# A nanobody against a Chlorobium DUF306 protein

A methionine lies on a strand of the target, a DUF306 domain-containing protein from Chlorobium, with tyrosines, serines and charged residues around it. This surface is the site for the binder studied here, a 121-residue nanobody (VHH). Every structure and binding outcome below comes from computation, not measurement.

Target sequence: MSKMVHDMNIHGWLDYRRFAVLLLSMLLLASGCSQQLSKPEQRKPLINTTWRAVEINGSRVMFLPGQKLDVSLVLYASGYIRGYTGCNSFMGSYSRTADLLRLTPADRTEMACSPVIMAREREFIKALRQVARYEISGAVLKLFSKDGSKVLELIAVRAS

Starting binder sequence: QVQLQESGGGLVQPGGSLRLSCAASGRTSSNNPMSWFRQAPGKEREFVAVAFARGRGTFYADSVQGRFTVSRDDAKNTVYLQMNSLKPEDTAVYYCAILAWPNEPDLKDYWGQGTQVTVSA

Predicted complex (target, then binder):
């Protein structure tokens, strides 16, 4: 870029040099400062993690009026599961071999909620029963049906 | 606040039967599931069976399905486990539990002290 004004003389040369040195220093510092990246989040264990559902069959899970807790799932080392559908709590079991996973929601509480919340409850429970495989990347749990479709995506709840 | 006391354990031959009982005392909700877990020496505690409140149903681990029957008497705050066709691999300490629903205010599970079941020839 040319100088903003063409008053270039010996004083202009000195200003240009000081300006050039400052720009080089800022570029080096900006390169270092722009590296404020956190380390990749460590992979969360499947077991004993509270998983919050964020997608069901590609649809985003929103926190709805009348909902008391996040839609959630926990798998326990004992083979037991517990969770919350956005309306009702549920319990059941799971089995796992490597990345193969089967979830069996057994029963849930009997609360009545709005039609929108009850529809999402049915979709969540249905999706859980279709799970055949899982993958974890950092704090993200992805659950897949037998045909390879992603039926659920969940994230680990951060410790408060 | 809640105490659970298991009874009915003992020594039995393979193919035999035992009936476990677990009485709950203190402040309990009849709406909570009542469950059985077991722990063999050197192994993790594992789920066995659950009876949901008000006749809503039962659920079993695959390893005991068809051989064990869980039931409850809500008026007595008591859960039972009828164990038939017992195998040596059923040998464990059996624990009763009252499990909290995730949306309950205190979110606390209660456990008994356990009763030994030994299946040996």
């Amino acid at each position: 870029m040319s100088k903003m004004v063409h008053d270039m003389n010996i004083h202009g040369w000195l200003d240009y040099r000081r300006f050039a040195v400052l720009l080089l220093s800022m570029l080096l510092l900006a390169s270092g400062c722009s590296q404020q990246l956190s380390k990749p989040e460590q992979r969360k264990p499947l077991i004993n993690t509270t998983w919050r559902a964020v997608e069901i069959n590609g649809s985003r899970v929103m926190f709805l009026p009348g909902q008391k807790l996040d839609v959630s799932l926990v798998l326990y080392a004992s083979g037991y599961i517990r969770g919350y559908t956005g309306c009702n709590s549920f319990m059941g079991s799971y089995s796992r071999t490597a990345d193969l996973l089967r979830l069996t929601p057994a029963d849930r509480t009997e609360m009545a909620c709005s039609p929108v919340i009850m529809a999402r409850e049915r979709e969540f429970i249905k999706a859980l029963r279709q799970v055949a495989r899982y993958e974890i990347s950092g704090a993200v749990l992805k659950l897949f049906s037998k045909d390879g479709s992603k039926v659920l995506e969940l994230i680990a709840v951060r410790a408060s | 606040q809640v105490q659970l006391q298991e009874s009915g354990g003992g020594l039995v031959q393979p193919g035999g039967s035992l009936r476990l009982s677990c009485a709950a005392s203190g402040r309990t909700s009849s709406n909570n599931p009542m469950s059985w877990f077991r722990q063999a020496p050197g192994k993790e505690r594992e789920f066995v069976a659950v009876a949901f409140a008000r006749g809503r149903g039962t659920f079993y681990a695959d390893s005991v399905q068809g051989r064990f029957t869980v039931s409850r008497d809500d008026a007595k705050n008591t859960v039972y486990l009828q164990m038939n066709s017992l195998k040596p691999e059923d040998t464990a300490v059996y624990y009763c539990a009252i499990l909290a629903w995730p949306n309950e205010p205190d979110l606390k599970d209660y456990w008994g002290q356990g009763t030994q079941v030994t299946v040996s020839a």

Numbering is sequential along each chain and follows no antibody scheme. In the starting model, the target's methionine, M91, is surrounded by binder residues from all three variable loops: P33 in CDR1, F52 in CDR2, and L99 and W101 in CDR3. Each step alters the baseline, meaning the best design so far, and is compared with it.

## Step 1: L99W and N103T

Do L99W and N103T, both in CDR3, render the binder less effective at binding the target?

Result: Yes, it is predicted to be far less effective. In the baseline, binder L99 rests against target Y80 and M91, while binder N103 touches target Y84 and hydrogen-bonds to S89 through both backbone and side chain. The variant cannot be placed reliably on the target. Tryptophan may be too bulky, or threonine too short for the same hydrogen bonds, but their effects cannot be separated. Neither is kept.

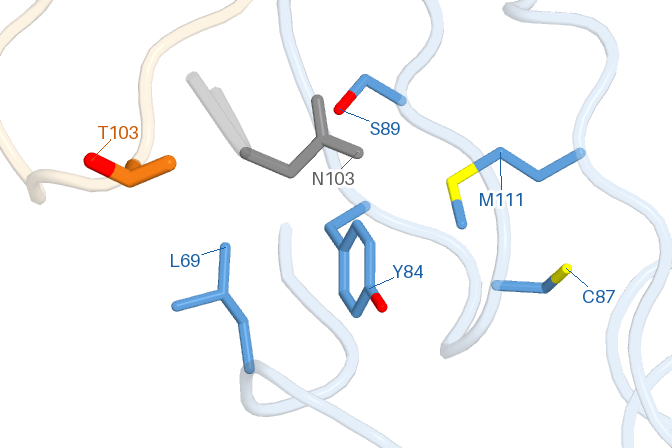
N103T laid onto the baseline's pose, with the old side chain gray, the new one orange, and target residues including Y84 and S89 blue. Dashes in these pictures mark polar contacts in a single prediction; the discussion ignores those that don't recur across predictions.

## Step 2: N32D and P102F

Would N32D in CDR1 and P102F in CDR3 leave the binder binding any differently from the baseline?

Result: No, predicted binding is essentially the same. Binder position 32 has no lasting contact with the target in either form. Binder P102 lies against target R82, G83 and S89; phenylalanine retains R82 and G83 and trades S89 for L69, S72, V74 and Y84. Elsewhere, binder D62 gains a salt bridge with target R102, and binder L99 loses touch with target M91. The gains and losses may cancel, and the baseline stands.

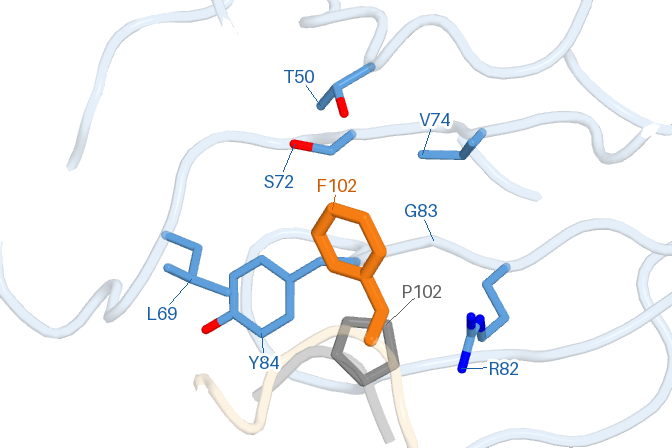
P102F with target residues including L69, V74, R82 and Y84.

## Step 3: N103D

How does the CDR3 variant N103D compare with the baseline in affinity for the target?

Result: It is predicted to outperform the baseline. Aspartate has nearly the shape of asparagine, and it preserves the contact with target Y84 and the hydrogen bonds to S89. Its negative charge adds a salt bridge with K68 in a target loop, the likely source of the gain. N103D is carried forward.

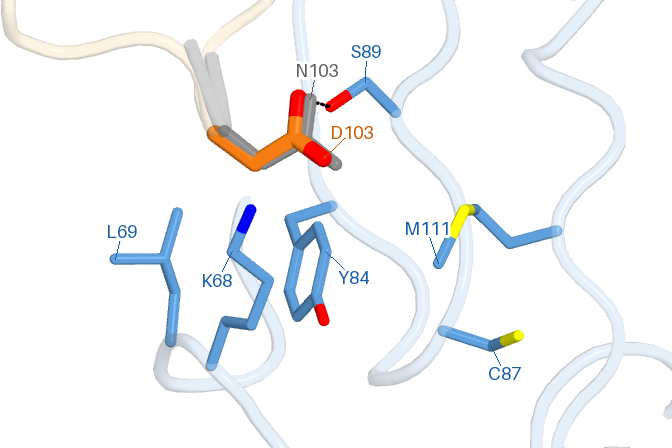
N103D with target residues including K68, Y84 and S89.

## Step 4: R56K and D103G

What happens to binding when the binder carries R56K in CDR2 and D103G in CDR3?

Result: Predicted binding deteriorates sharply. Binder R56 forms salt bridges with target D107 and E110 and a hydrogen bond to the backbone of R108, while binder D103 engages target K68, Y84 and S89. No dependable arrangement emerges for the variant. Lysine keeps the charge but lacks arginine's broad hydrogen-bonding tip, and glycine has no side chain, so either could be responsible. Both are discarded.

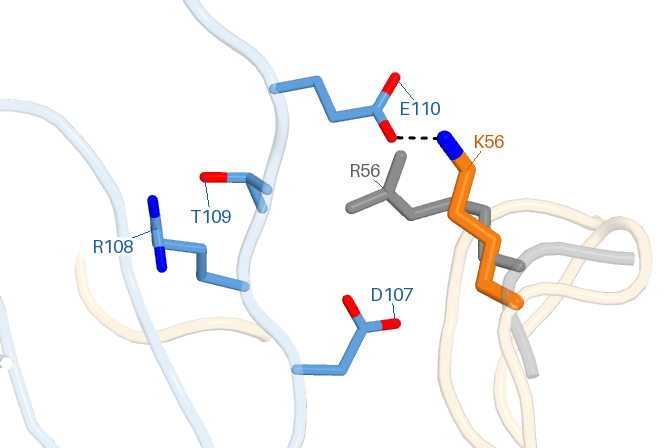
R56K with target D107, R108, T109 and E110.

## Step 5: D103F

If the baseline acquires D103F in CDR3, in which direction does binding move?

Result: Steeply downward, according to the prediction. Phenylalanine lies against target L69, S72, G83 and Y84, but gives up aspartate's salt bridge with K68 and its hydrogen bonds to S89. A new backbone hydrogen bond from binder P102 to target S89 does not rescue the design. Polar bonding appears to matter more at position 103 than added nonpolar surface, and D103 stays.

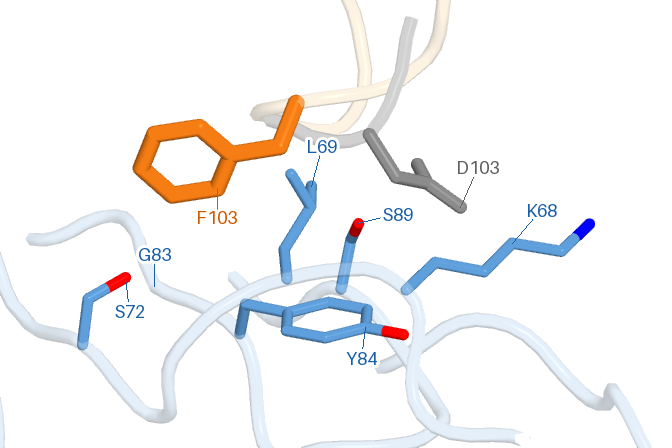
D103F with target residues including K68, L69, Y84 and S89.

## Step 6: R56N and F59T

Is a variant with R56N and F59T, both in CDR2, expected to keep, gain or lose binding?

Result: It is expected to lose a great deal. Binder N56 touches and hydrogen-bonds to target D107, but the shorter, neutral side chain forfeits the salt bridges with D107 and E110 and the bond to R108. Binder F59 covers target G92, S93, T104 and A106, whereas threonine only grazes G92, S93 and A106. Such small residues offer a flat bed for an aromatic ring, so both substitutions plausibly contribute. Neither is adopted.

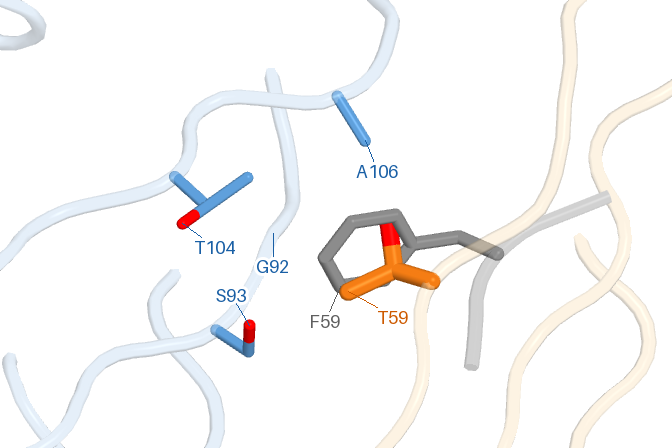
F59T with target G92, S93, T104 and A106.

## Step 7: E104S and L107F

Do E104S and L107F, both in CDR3, make the binder less effective?

Result: No, it is predicted to bind more effectively. Binder L107 has no consistent target contact, but phenylalanine reaches target R82, whose flat, positively charged tip suits an aromatic partner. Binder R56 also settles against target D107. Binder position 104 holds no contact before or after, although removing its charge could act indirectly. The new ring is a plausible explanation, but credit belongs to the pair, and both enter the baseline.

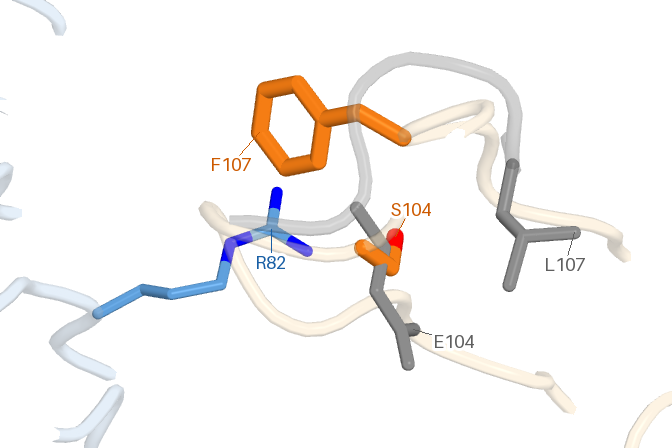
L107F and E104S with target R82.

## Step 8: A100Q and D109W

Would A100Q and D109W, both in CDR3, change how strongly the binder holds the target?

Result: Yes, modelled binding is far weaker. Both original residues engage target R82, binder A100 by a backbone hydrogen bond and binder D109 by a salt bridge. The variant's placement is too uncertain to show new contacts. Tryptophan cannot supply the charge pairing, and either larger side chain might crowd the loop. The baseline is unchanged.

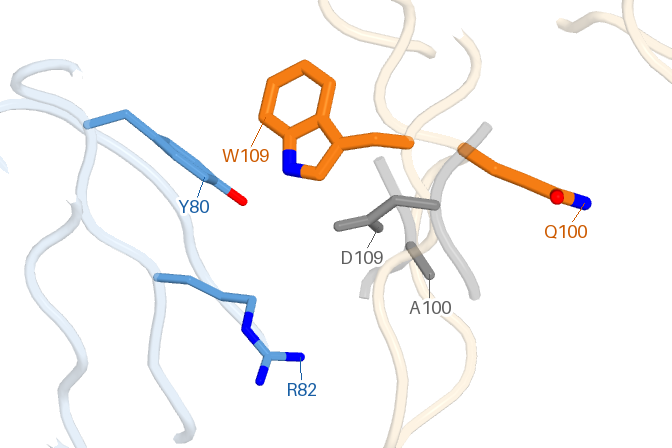
D109W and A100Q with target Y80 and R82.

## Step 9: P33A and D109F

How does a variant with P33A in CDR1 and D109F in CDR3 compare with the baseline in affinity?

Result: Its predicted affinity falls far short. Binder P33 normally touches target M91, and binder D109 pairs with target R82; with both replaced, the model finds no convincing complex. This step and the previous one both remove the acid at 109, which suggests that its salt bridge matters, though neither tests it alone. Both substitutions are dropped.

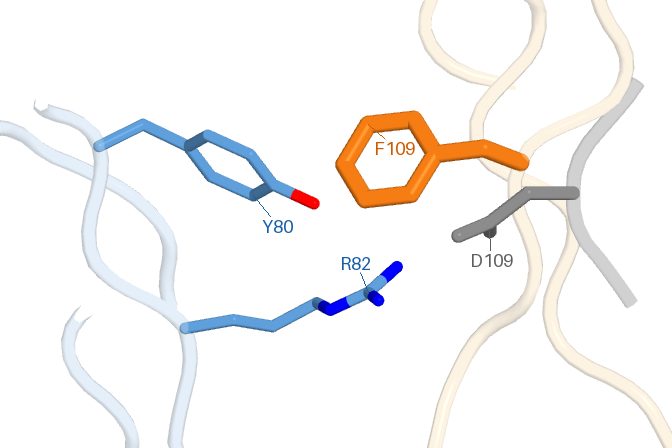
D109F laid onto the baseline's pose, with target Y80 and R82.

## Step 10: P102S and D103N

What happens to binding when CDR3 carries P102S and D103N?

Result: Binding is predicted to deteriorate. Binder S102 exchanges proline's packing against target R82, G83 and S89 for hydrogen bonds to G83 and S89. Binder N103 makes the same contacts as D103 with target Y84 and S89. Losing the charge may hurt, as step 3 implies, but the salt bridge with target K68 is not seen in this baseline's model, so the contacts do not settle the cause. The pair is set aside.

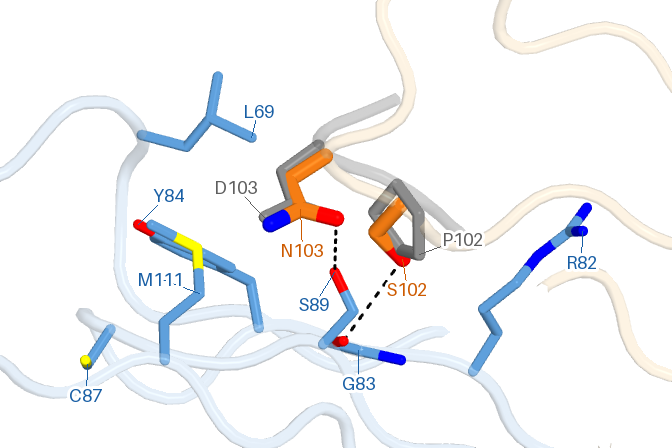
D103N and P102S with target residues including R82, G83, Y84 and S89.

## Step 11: F52L and D103N

Suppose the baseline acquires F52L in CDR2 and D103N in CDR3: which way does binding move?

Result: Computed binding moves a long way down. Binder F52 lies across target M91, A106 and D107, and binder D103 meets target Y84 and S89. The variant yields no trustworthy placement. A smaller side chain beside M91 may compound the loss of charge at 103. Neither substitution is retained.

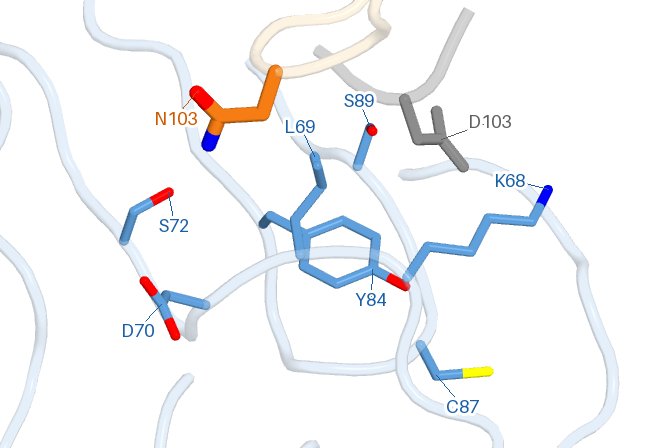
D103N laid onto the baseline's pose, with target residues including K68, Y84 and S89.

## Step 12: F52L and F59L

Should a variant with F52L and F59L, both in CDR2, keep, gain or lose binding?

Result: It is expected to lose binding. Binder L52 still reaches target A106 and D107 but misses M91, and binder L59 retains target G92, S93 and A106 but misses T104. Binder L99 also leaves target M91, and binder R56 loses its packing against target D107 and E110.

A new salt bridge from binder R54 to target E110 and a contact between binder W101 and target D107 do not make up the difference. Leucine is hydrophobic but seems to cover these strands less well than a ring, so both phenylalanines stay.

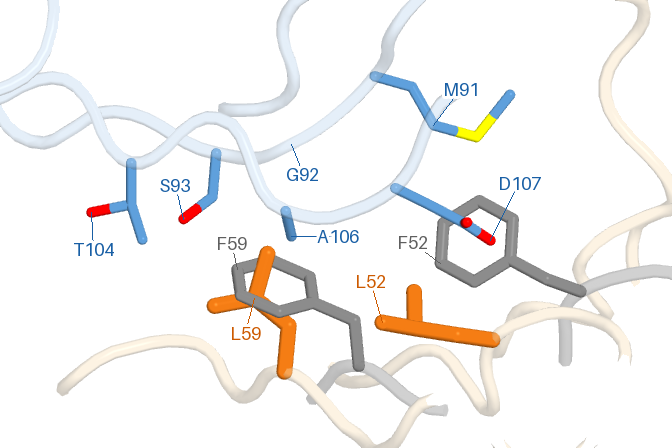
F59L and F52L with target residues including M91, T104, A106 and D107.

## Step 13: F52Y and P102R

Do F52Y in CDR2 and P102R in CDR3 leave the binder less effective?

Result: Yes, far less effective in the prediction. Binder F52 normally sits against target M91, A106 and D107, and binder P102 against target R82, G83 and S89. Where the variant would sit is unclear. An arginine at 102 could be repelled by target R82 or K68, and tyrosine's hydroxyl may be awkward to bury, but neither idea is tested separately. The baseline holds.

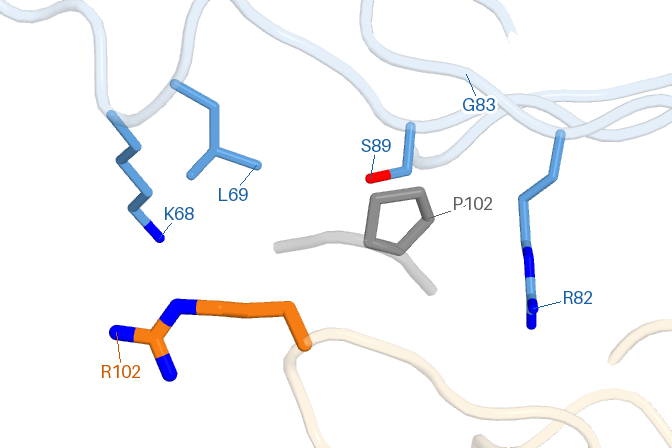
P102R laid onto the baseline's pose, with target residues including K68, R82 and S89.

## Step 14: A53G and G57P

Would A53G and G57P, both in CDR2, leave the binder binding any differently?

Result: Yes, it is predicted to bind more strongly. Binder G57 has no stable target contact, whereas proline rests against target D107, which binder R56 stops packing against. Binder position 53 makes no regular contact either way. Proline may stiffen the loop while the new glycine lets it adjust, but the contacts alone explain little. Both substitutions are carried forward.

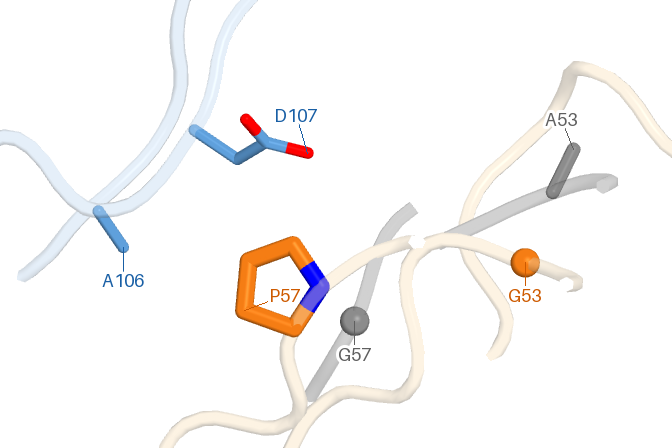
G57P and A53G with target A106 and D107.

## Step 15: P102I

How does the CDR3 variant P102I compare with the baseline in affinity?

Result: Its predicted affinity matches the baseline closely. Isoleucine keeps proline's contacts with target G83 and S89, trades R82 for Y84, and adds a backbone hydrogen bond to S89. Binder D103 also gains packing against target K68. As in step 2, position 102 appears to accept another nonpolar residue without clear benefit, so P102 stays.

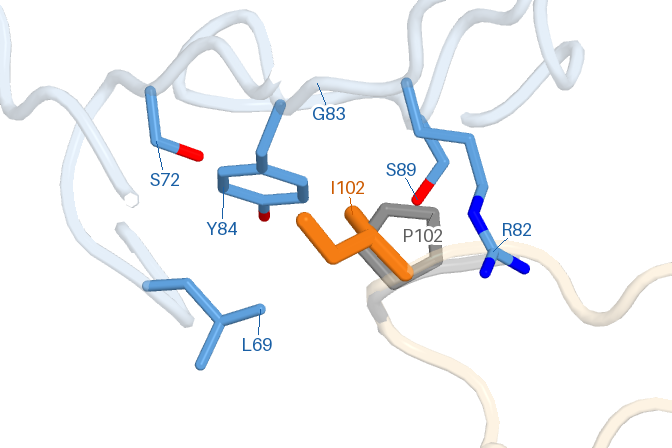
P102I with target residues including R82, G83, Y84 and S89.

## The resulting design

The best design is the baseline set in step 14. It carries A53G, G57P, N103D, E104S and L107F, has a confidently modelled interface, and is predicted to bind far better than the starting nanobody.

Final binder sequence: QVQLQESGGGLVQPGGSLRLSCAASGRTSSNNPMSWFRQAPGKEREFVAVAFGRGRPTFYADSVQGRFTVSRDDAKNTVYLQMNSLKPEDTAVYYCAILAWPDSPDFKDYWGQGTQVTVSA

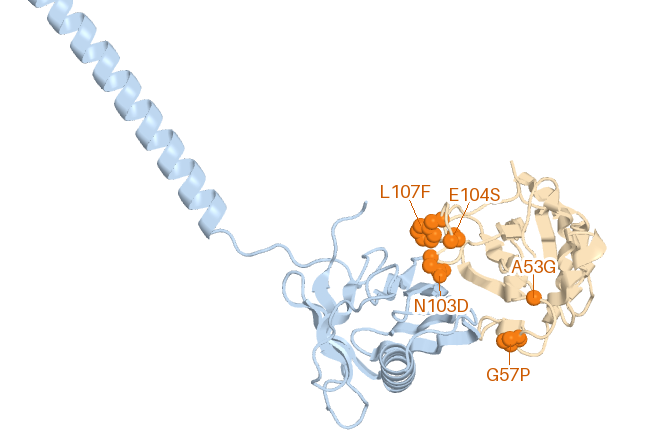
The whole final complex, with the target pale blue, the binder pale orange, and side chains that differ from the start as orange spheres.

## What this target wants from a binder

The predictions favor broad nonpolar cover over the target's strands. Binder P33, F52, L99 and W101 surround target M91, and binder F59 lies over the small residues nearby. Framework residues add support that no step tests: binder F37 and F47 meet target S78 and Y80, and binder D62 pairs with target R102.

Around this core, the predictions favor complementary charges: arginine at binder position 56 for target D107 and E110, aspartate at 103 for target K68 and S89, and aspartate at 109 for target R82. Of these, only position 103 is tested alone. In the binder's loops, F107 with S104 and P57 with G53 are favored as pairs, and position 102 tolerates proline, isoleucine or phenylalanine.

The clearest thing to avoid is trading the polar bonds of binder D103 for a phenylalanine ring. With less certainty, since these substitutions come in pairs, the predictions also argue against shrinking the binder's rings at 52 and 59, replacing its R56 or D109, enlarging its L99, or placing a positive charge at 102 beside target R82.